Computed edits to a nanobody against an alphaproteobacterial SRPBCC family protein

The nanobody covered a surface of its target where helical segments lie beside strands and loops, giving a greasy hollow with acidic residues around it. The target was an SRPBCC family protein from Alphaproteobacteria, possibly one domain of a longer chain. Complexes were modelled, not observed, and binding was judged from those models alone, never measured.

Target sequence: MTTIQKTVRINADIDSVWAKISDTAGISNLIGFLASSVQNGDTRTCTLDQGGELVEKIISVDPKLKRVMYSITKSPLNMEFHAASMQVNETENGSELVWTVDLLPPESVEHMEPMLAGACADMETTLAS

Starting nanobody sequence: EVQLVESGGGLVQAGGSLRLFCAASGFTVSKARMAWLRQAPGKRREWVALIFRSGRTLYADSVKDRFTISRDNAKNTVSLQMNSLKPEDTAIYFCARIEGLKIDLWGQGTQVTVSS

This is the structural model for those sequences.
Amino acid sequence: MTTIQKTVRINADIDSVWAKISDTAGISNLIGFLASSVQNGDTRTCTLDQGGELVEKIISVDPKLKRVMYSITKSPLNMEFHAASMQVNETENGSELVWTVDLLPPESVEHMEPMLAGACADMETTLAS
Amino acid sequence: EVQLVESGGGLVQAGGSLRLFCAASGFTVSKARMAWLRQAPGKRREWVALIFRSGRTLYADSVKDRFTISRDNAKNTVSLQMNSLKPEDTAIYFCARIEGLKIDLWGQGTQVTVSS
């Protein structure tokens, strides 16, 4: 299986969460292992906290769906394929982020899963108002 | 020469406890993100616990509240305390170093077998 999906419950209203998610250049403010993030057009470059670089293509930012789609184009993992979406939904008591990552080759999963777990734990706090 | 060596595996009854140890050489564990992963027969290797340079810890849902990762900076070791063990915890357990997005160093693994 080459799909990873995480759901983050966020104690904040959907518009506040979407404002942070849709500010794609600001991703390093949300995720602790990202030391910096710079975006030129649809290309986002992040510096990792232990060195190294993550280059991403922002594919869509859809305010009607409240969904961002992006792909990693360069990383230390040297993946064959990566596509990811961040879907913000309203819930009874706040919001949720559904983060779906599809990747190849399958052996990249063991590297990506702990990173996503860390990012989700950070976002539980940083996405809340 | 950089390496990780796990120890402490063995046979234990369900409900029991075990403590795994990971000795690091060639680098300082407190300056790295460290993990425990496990591989059950026929399954993909999966992460179990993380410890960040800051000392912050995270756990997979399947082991949360039962397992505790810690490090001893004086001995340059990482350990995994495993309580309330279940047969589904049976696996080879690996200590690993994460640099950036990649696990770049693995130990040899230590077998944990939980009998019912």
């Amino acid at each position: 299986m080459t799909t990873i999906q995480k759901t983050v419950r966020i104690n904040a209203d959907i518009d506040s969460v979407w404002a942070k998610i849709s500010d794609t250049a600001g991703i390093s403010n949300l995720i602790g292992f990202l030391a910096s993030s710079v975006q030129n057009g649809d290309t986002r470059t992040c510096t990792l906290d232990q060195g190294g670089e993550l280059v991403e293509k922002i594919i869509s930012v859809d305010p009607k769906l409240k969904r961002v789609m992006y792909s990693i184009t360069k990383s230390p993992l040297n993946m064959e394929f990566h596509a990811a979406s961040m879907q913000v939904n309203e819930t009874e008591n706040g919001s949720e982020l559904v983060w779906t990552v599809d990747l190849l080759p399958p052996e990249s999963v063991e590297h990506m899963e702990p990173m996503l777990a860390g990012a989700c734990a950070d976002m539980e706090t940083t996405l809340a108002s | 020469e950089v390496q990780l060596v796990e120890s402490g595996g063995g046979l234990v009854q369900a409900g029991g406890s075990l403590r795994l140890f990971c000795a690091a050489s060639g680098f300082t564990v407190s300056k790295a993100r460290m993990a425990w992963l496990r591989q059950a027969p026929g399954k993909r290797r999966e992460w179990v616990a993380l410890i960040f340079r800051s000392g912050r810890t995270l756990y997979a849902d399947s082991v949360k509240d039962r397992f505790t990762i810690s490090r001893d900076n004086a001995k340059n070791t990482v350990s995994l305390q495993m309580n309330s063990l279940k047969p589904e915890d049976t696996a080879i357990y690996f200590c690993a170093r994460i640099e950036g997005l990649k696990i770049d160093l693995w130990g040899q693994g230590t077998q944990v077998t939980v009998s019912s």

Residues were numbered sequentially along each chain. In the starting model, the binder's CDR3 residue L101 filled the hollow formed by target residues F33, L48, L54, L77 and M115. Around it, binder R33 and R53 paired with target D49, R45 with E110, and R56 with D122. The backbone of binder I103 hydrogen-bonded to target H111, while framework W47 lay against E113, P114 and A117. Each design below was compared with the incumbent, the best design at that point.

If R53→Q, L101→W and I103→F were made, the binder was predicted to bind the target about equally well, so the incumbent stayed. In CDR2, R53 had held D49 by a salt bridge and a hydrogen bond; Q53 only brushed Q50. In CDR3, W101 kept the hollow's contacts and added P76 and M112, and F103 added E110 and P114 while keeping its backbone bond. The added aromatic contact may have offset the lost charge pairing.

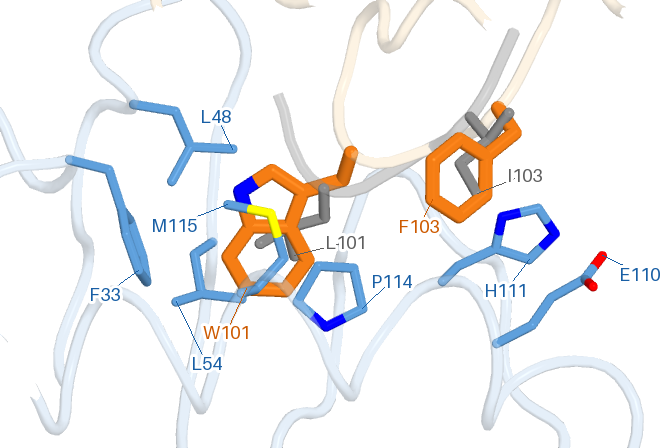
L101→W and I103→F with target residues F33, L48, L54, E110, H111, P114 and M115; old side chains are gray, new ones orange and the target's residues blue. Each close-up shows one of several predicted models, with close polar atoms joined by dashes; only those that persist from model to model count as bonds in the text.

Once K102→Y was adopted, the binder was predicted to bind the target more loosely, and the edit was dropped. K102, in CDR3, had rested against target L77. Y102 kept that contact and gained H111, so the contacts do not explain the decline.

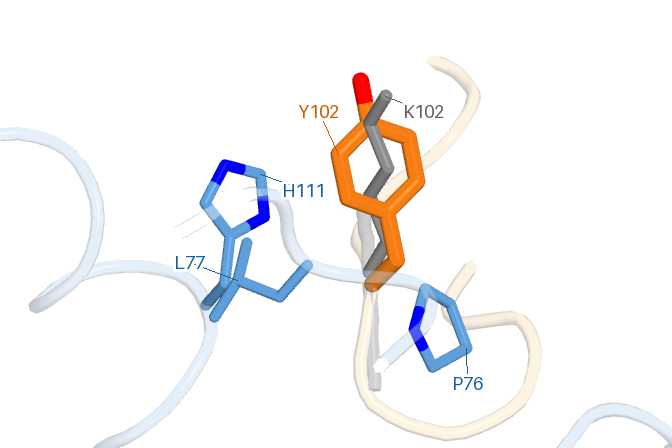
K102→Y with target residues P76, L77 and H111.

With R56→E and I103→P, the interface was predicted to be far less stable, and neither edit was kept. R56, in CDR2, had formed a salt bridge with D122; E56 placed a second negative charge near that acid. P103 still touched H111 but lost the backbone hydrogen bond, and the binder's R45 lost its salt bridge with E110. Repulsion between like charges probably contributed, though the two edits were not separated.

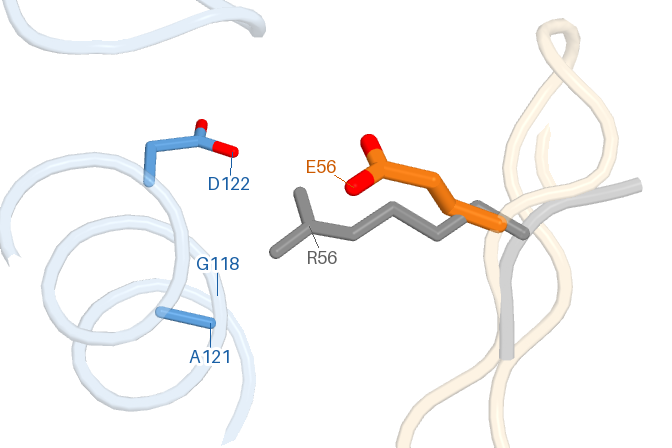
R56→E with target residues G118, A121 and D122.

Relative to the incumbent, R53→I, G100→S and I103→P together were predicted to bind far worse, and the incumbent stood. R53 had paired with D49, G100 had lightly touched L48, Q50, G51 and M115, and I103 had held H111 through its backbone. The model gave no reliable placement for the edited binder, so its new contacts cannot be read. One likely factor was the exchange of a charged partner for D49 for a greasy side chain, but the share of each edit is unknown.

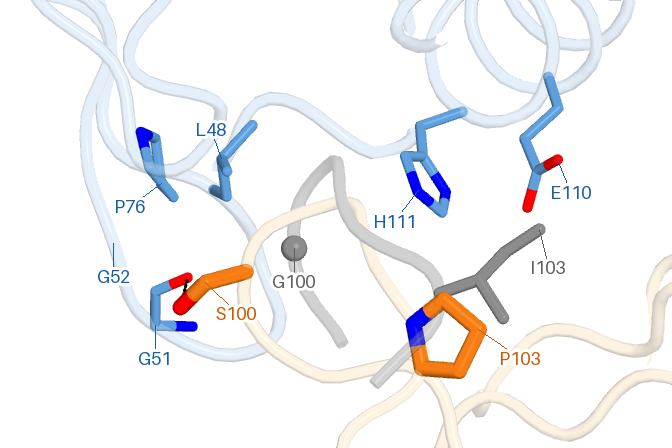
G100→S and I103→P with target residues L48, G51, G52, P76, E110 and H111.

The L101→E, K102→N mutant was expected to bind the target far less avidly than the incumbent, and it was set aside. L101 had sat among F33, L48, L54, L77 and M115, with K102 beside L77. Again the model offered no trustworthy pose. A negative charge probably suits that greasy hollow poorly, although K102→N may also have done harm.

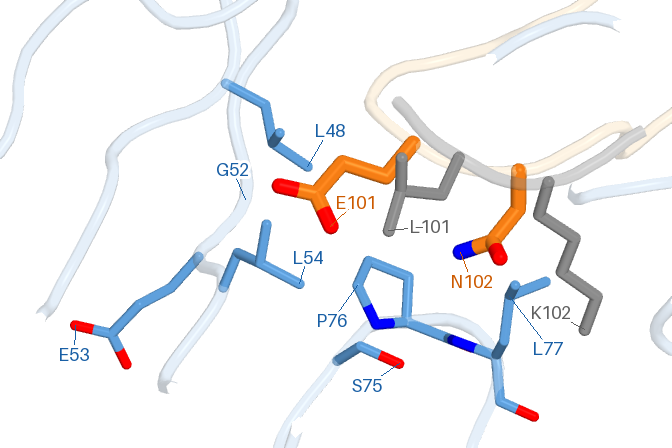
L101→E and K102→N, laid onto the earlier pose, with target residues L48, G52, E53, L54, S75, P76 and L77.

Predicted binding, given F52→L, rose, and the edit was carried forward. F52, in CDR2, had only grazed G118, and L52 made no steady contact at all. Elsewhere, binder R56 moved its salt bridge from D122 to E124, and K102 gained H111. The smaller side chain may have let its neighbors settle better, but the contacts explain the gain only weakly.

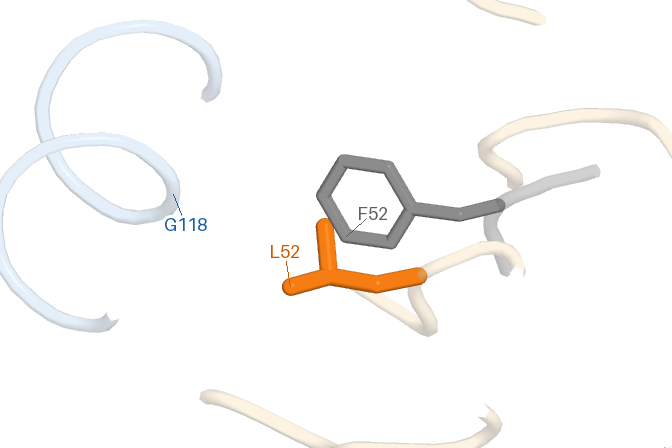
F52→L with target residue G118.

If E99→L was made on this new incumbent, the binder was predicted to bind the target about equally well, so E99 was retained. This CDR3 residue touched Q50 before the edit and after it. With the same single neighbor, the change from charged to greasy probably mattered little.

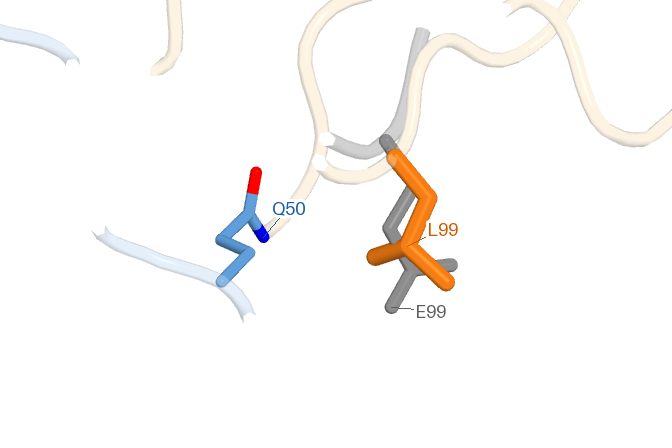
E99→L with target residue Q50.

Once L58→V and G100→Q were adopted, the binder was predicted to bind the target more tightly, and both became part of the incumbent. In CDR2, V58 kept A117 but gave up A121. In CDR3, G100 had made only light contact, whereas the side chain of Q100 hydrogen-bonded to the backbone of Q50 and G51 and also reached P76. Those polar bonds are a plausible source of the gain, but the edits were not tested apart.

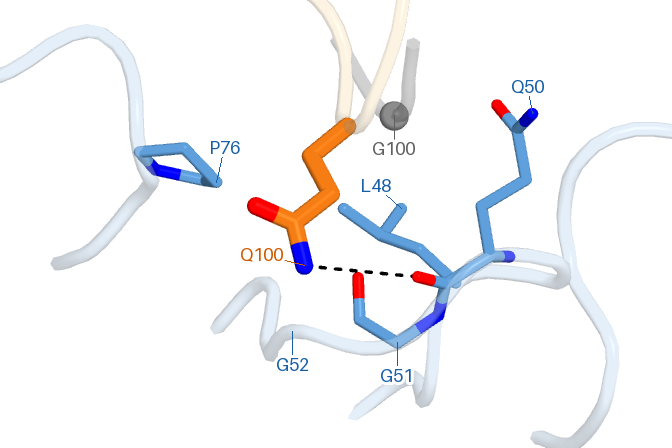
G100→Q with target residues L48, Q50, G51, G52 and P76.

With V58→I, E99→L and I103→L, the interface was predicted to be about as stable as before, and the incumbent was unchanged. I58 regained A121, L99 rested more firmly on Q50, and L103 added E110 while keeping its backbone bond to H111. Against this, Q100 lost its contact and hydrogen bond with Q50. The greasy gains and the polar loss may have balanced.

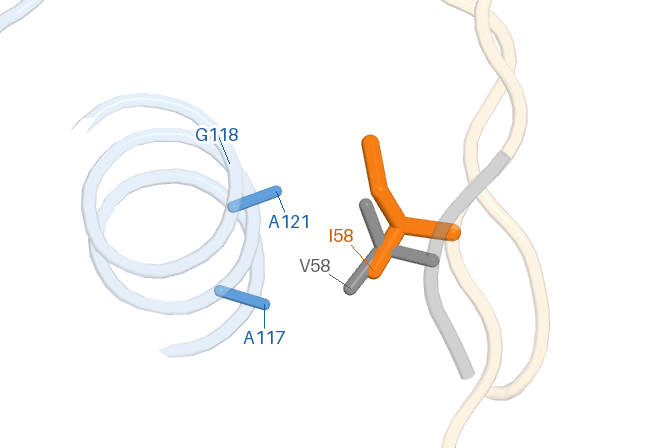
V58→I with target residues A117, G118 and A121.

Relative to the incumbent, L50→A was predicted to bind about the same, and L50 stayed. This CDR2 side chain had lightly touched P114 and G118; A50 kept only a faint contact with P114. L52 picked up G118 and I103 picked up E110. There was probably little contact at position 50 to lose.

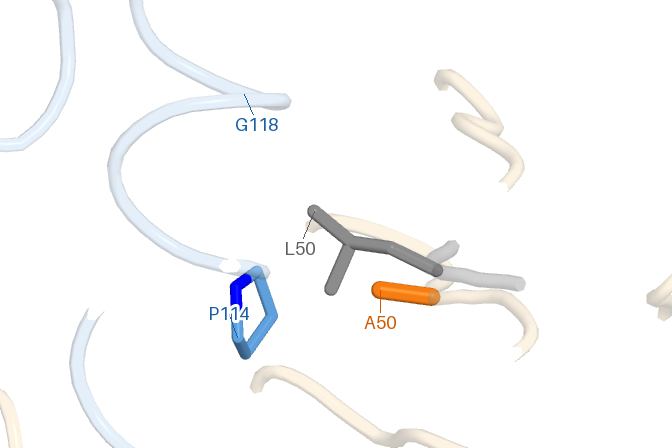
L50→A with target residues P114 and G118.

The R33→Y, L50→I, E99→L mutant was expected to bind the target more avidly than the incumbent, and all three edits were carried forward. In CDR1, R33 had touched F33 and M115, with a salt bridge to D49 and a hydrogen bond to Q50. Y33 kept the greasy contacts, rested on D49 and Q50, and replaced the salt bridge with a hydrogen bond to D49. I50 sat more firmly on P114, and L99 on Q50. Tyrosine's mix of aromatic and polar character may suit this mixed patch. E99→L alone had earlier made little difference, but R33→Y and L50→I were never separated.

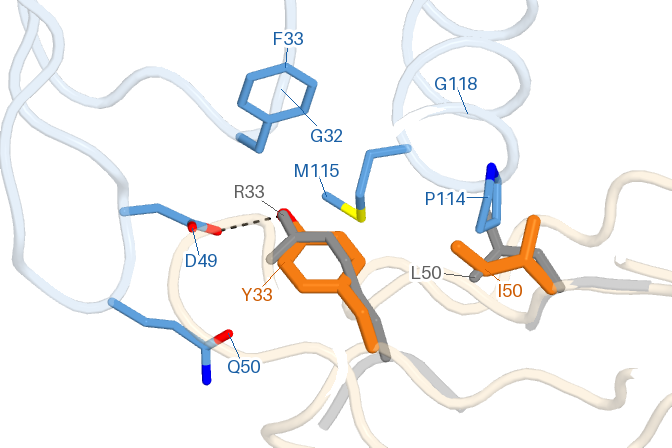
R33→Y and L50→I with target residues G32, F33, D49, Q50, P114, M115 and G118.

Predicted binding, given I98→F and L101→I, stayed about level, and the incumbent was kept. Both residues lie in CDR3. F98 held P114 and M115 and added H111; I101 gave up L54 but gained P76 and L77. One greasy set of contacts was exchanged for another, which probably explains the similar result.

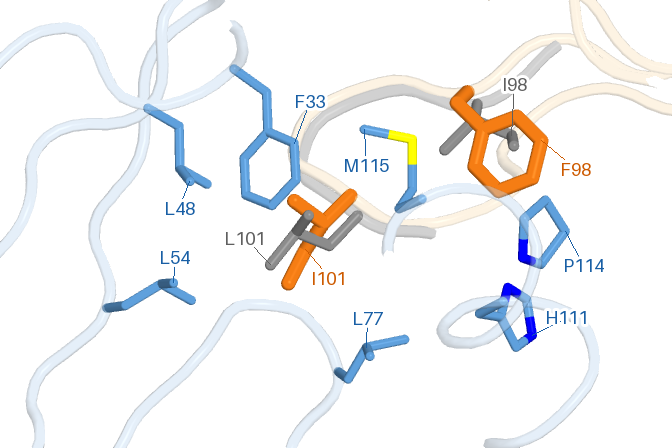
L101→I and I98→F with target residues F33, L48, L54, L77, H111, P114 and M115.

If V58→W, L101→Y and I103→T were made, the binder was predicted to bind the target worse, and none was kept. W58 spread over V8, A117, C120, A121 and E124, and Y101 added I72, P76, L77 and M112. T103 kept its backbone bond but no longer rested on E110 or H111, while the binder's Y33 lost its hydrogen bond to D49 and its contact with Q50. The bulkier side chains may have gained contact at Y33's expense.

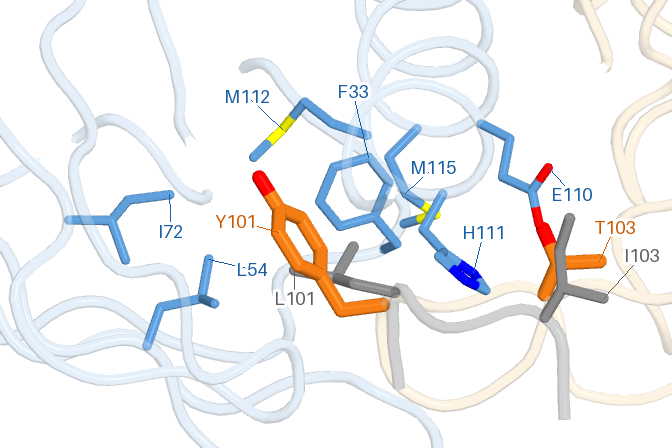
L101→Y and I103→T with target residues F33, L54, I72, E110, H111, M112 and M115.

Once R56→T, I98→F and L101→I were adopted, the binder was predicted to bind the target about as before, and the incumbent remained. R56 had bridged to E124 and hydrogen-bonded to T125 and the backbone of A121; T56 only skimmed A121. F98 and I101 made the same contacts as when tried without R56→T, also with little effect. The polar contacts of R56 therefore seem to have added little in these models.

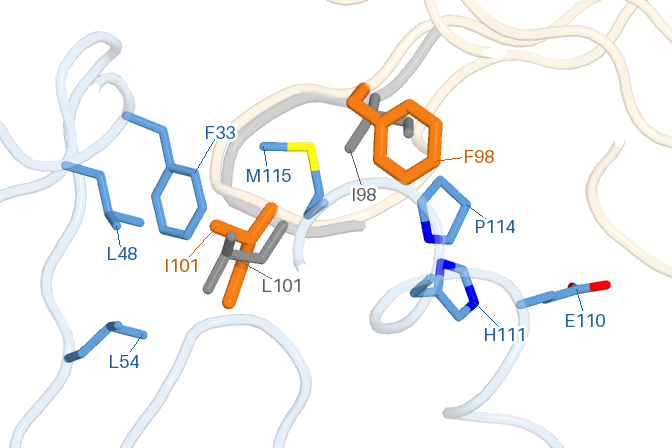
L101→I and I98→F with target residues F33, L48, L54, E110, H111, P114 and M115.

With I103→V, the interface was predicted to be about as stable as before, and I103 stayed. V103 kept its backbone bond and its contact with H111 but lost E110, which the binder's L37 and R45 then touched. The smaller greasy side chain probably preserved most of what mattered here.

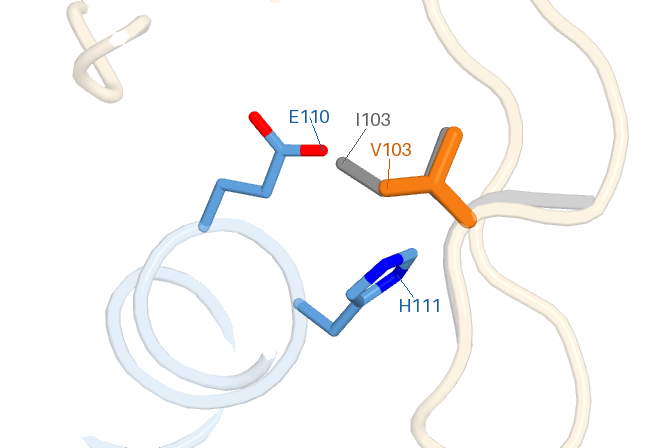
I103→V with target residues E110 and H111.

The overall best was therefore the design that introduced R33→Y, L50→I and E99→L on top of F52→L, L58→V and G100→Q. It was predicted to bind far better than the starting nanobody, with a confidently modelled interface.

Final nanobody sequence: EVQLVESGGGLVQAGGSLRLFCAASGFTVSKAYMAWLRQAPGKRREWVAIILRSGRTVYADSVKDRFTISRDNAKNTVSLQMNSLKPEDTAIYFCARILQLKIDLWGQGTQVTVSS

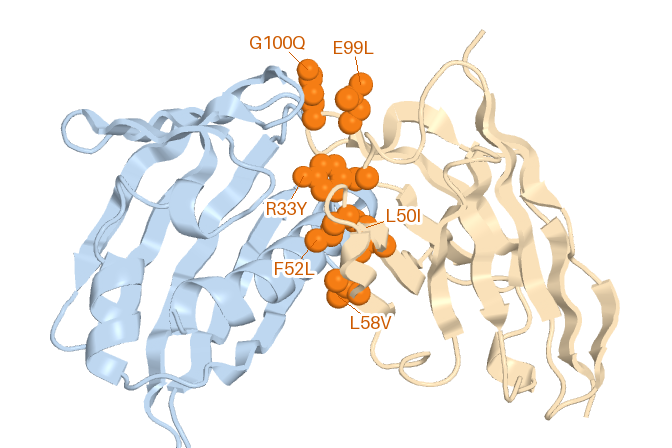
The whole final complex, with the target pale blue, the binder pale orange and the side chains that differ from the start shown as orange spheres.

For this target, the predictions favor a greasy side chain at binder position 101, set among F33, L48, L54 and M115. Leucine, isoleucine and tryptophan were all tolerated there; glutamate appeared only in a far weaker pair, and tyrosine only in a weaker trio. At 103, isoleucine, leucine, valine and phenylalanine all served beside H111, whereas proline, present in two far weaker combinations, is best avoided. Tyrosine at 33 and glutamine at 100 look favorable near D49, Q50 and G51, though each arrived with other edits. Leucine is favored over phenylalanine at 52, and lysine over tyrosine at 102. Position 50 tolerated alanine, 98 accepted isoleucine or phenylalanine, and 99 accepted glutamate or leucine. At 58, valine or isoleucine seems safer than tryptophan, which was tried only in company. At 56, arginine could give way to threonine, but a negative charge near D122 and E124 is a risk. At 53, glutamine passed in one combination, while isoleucine appeared only in a failed one, so a polar or positive residue facing D49 is the cautious choice.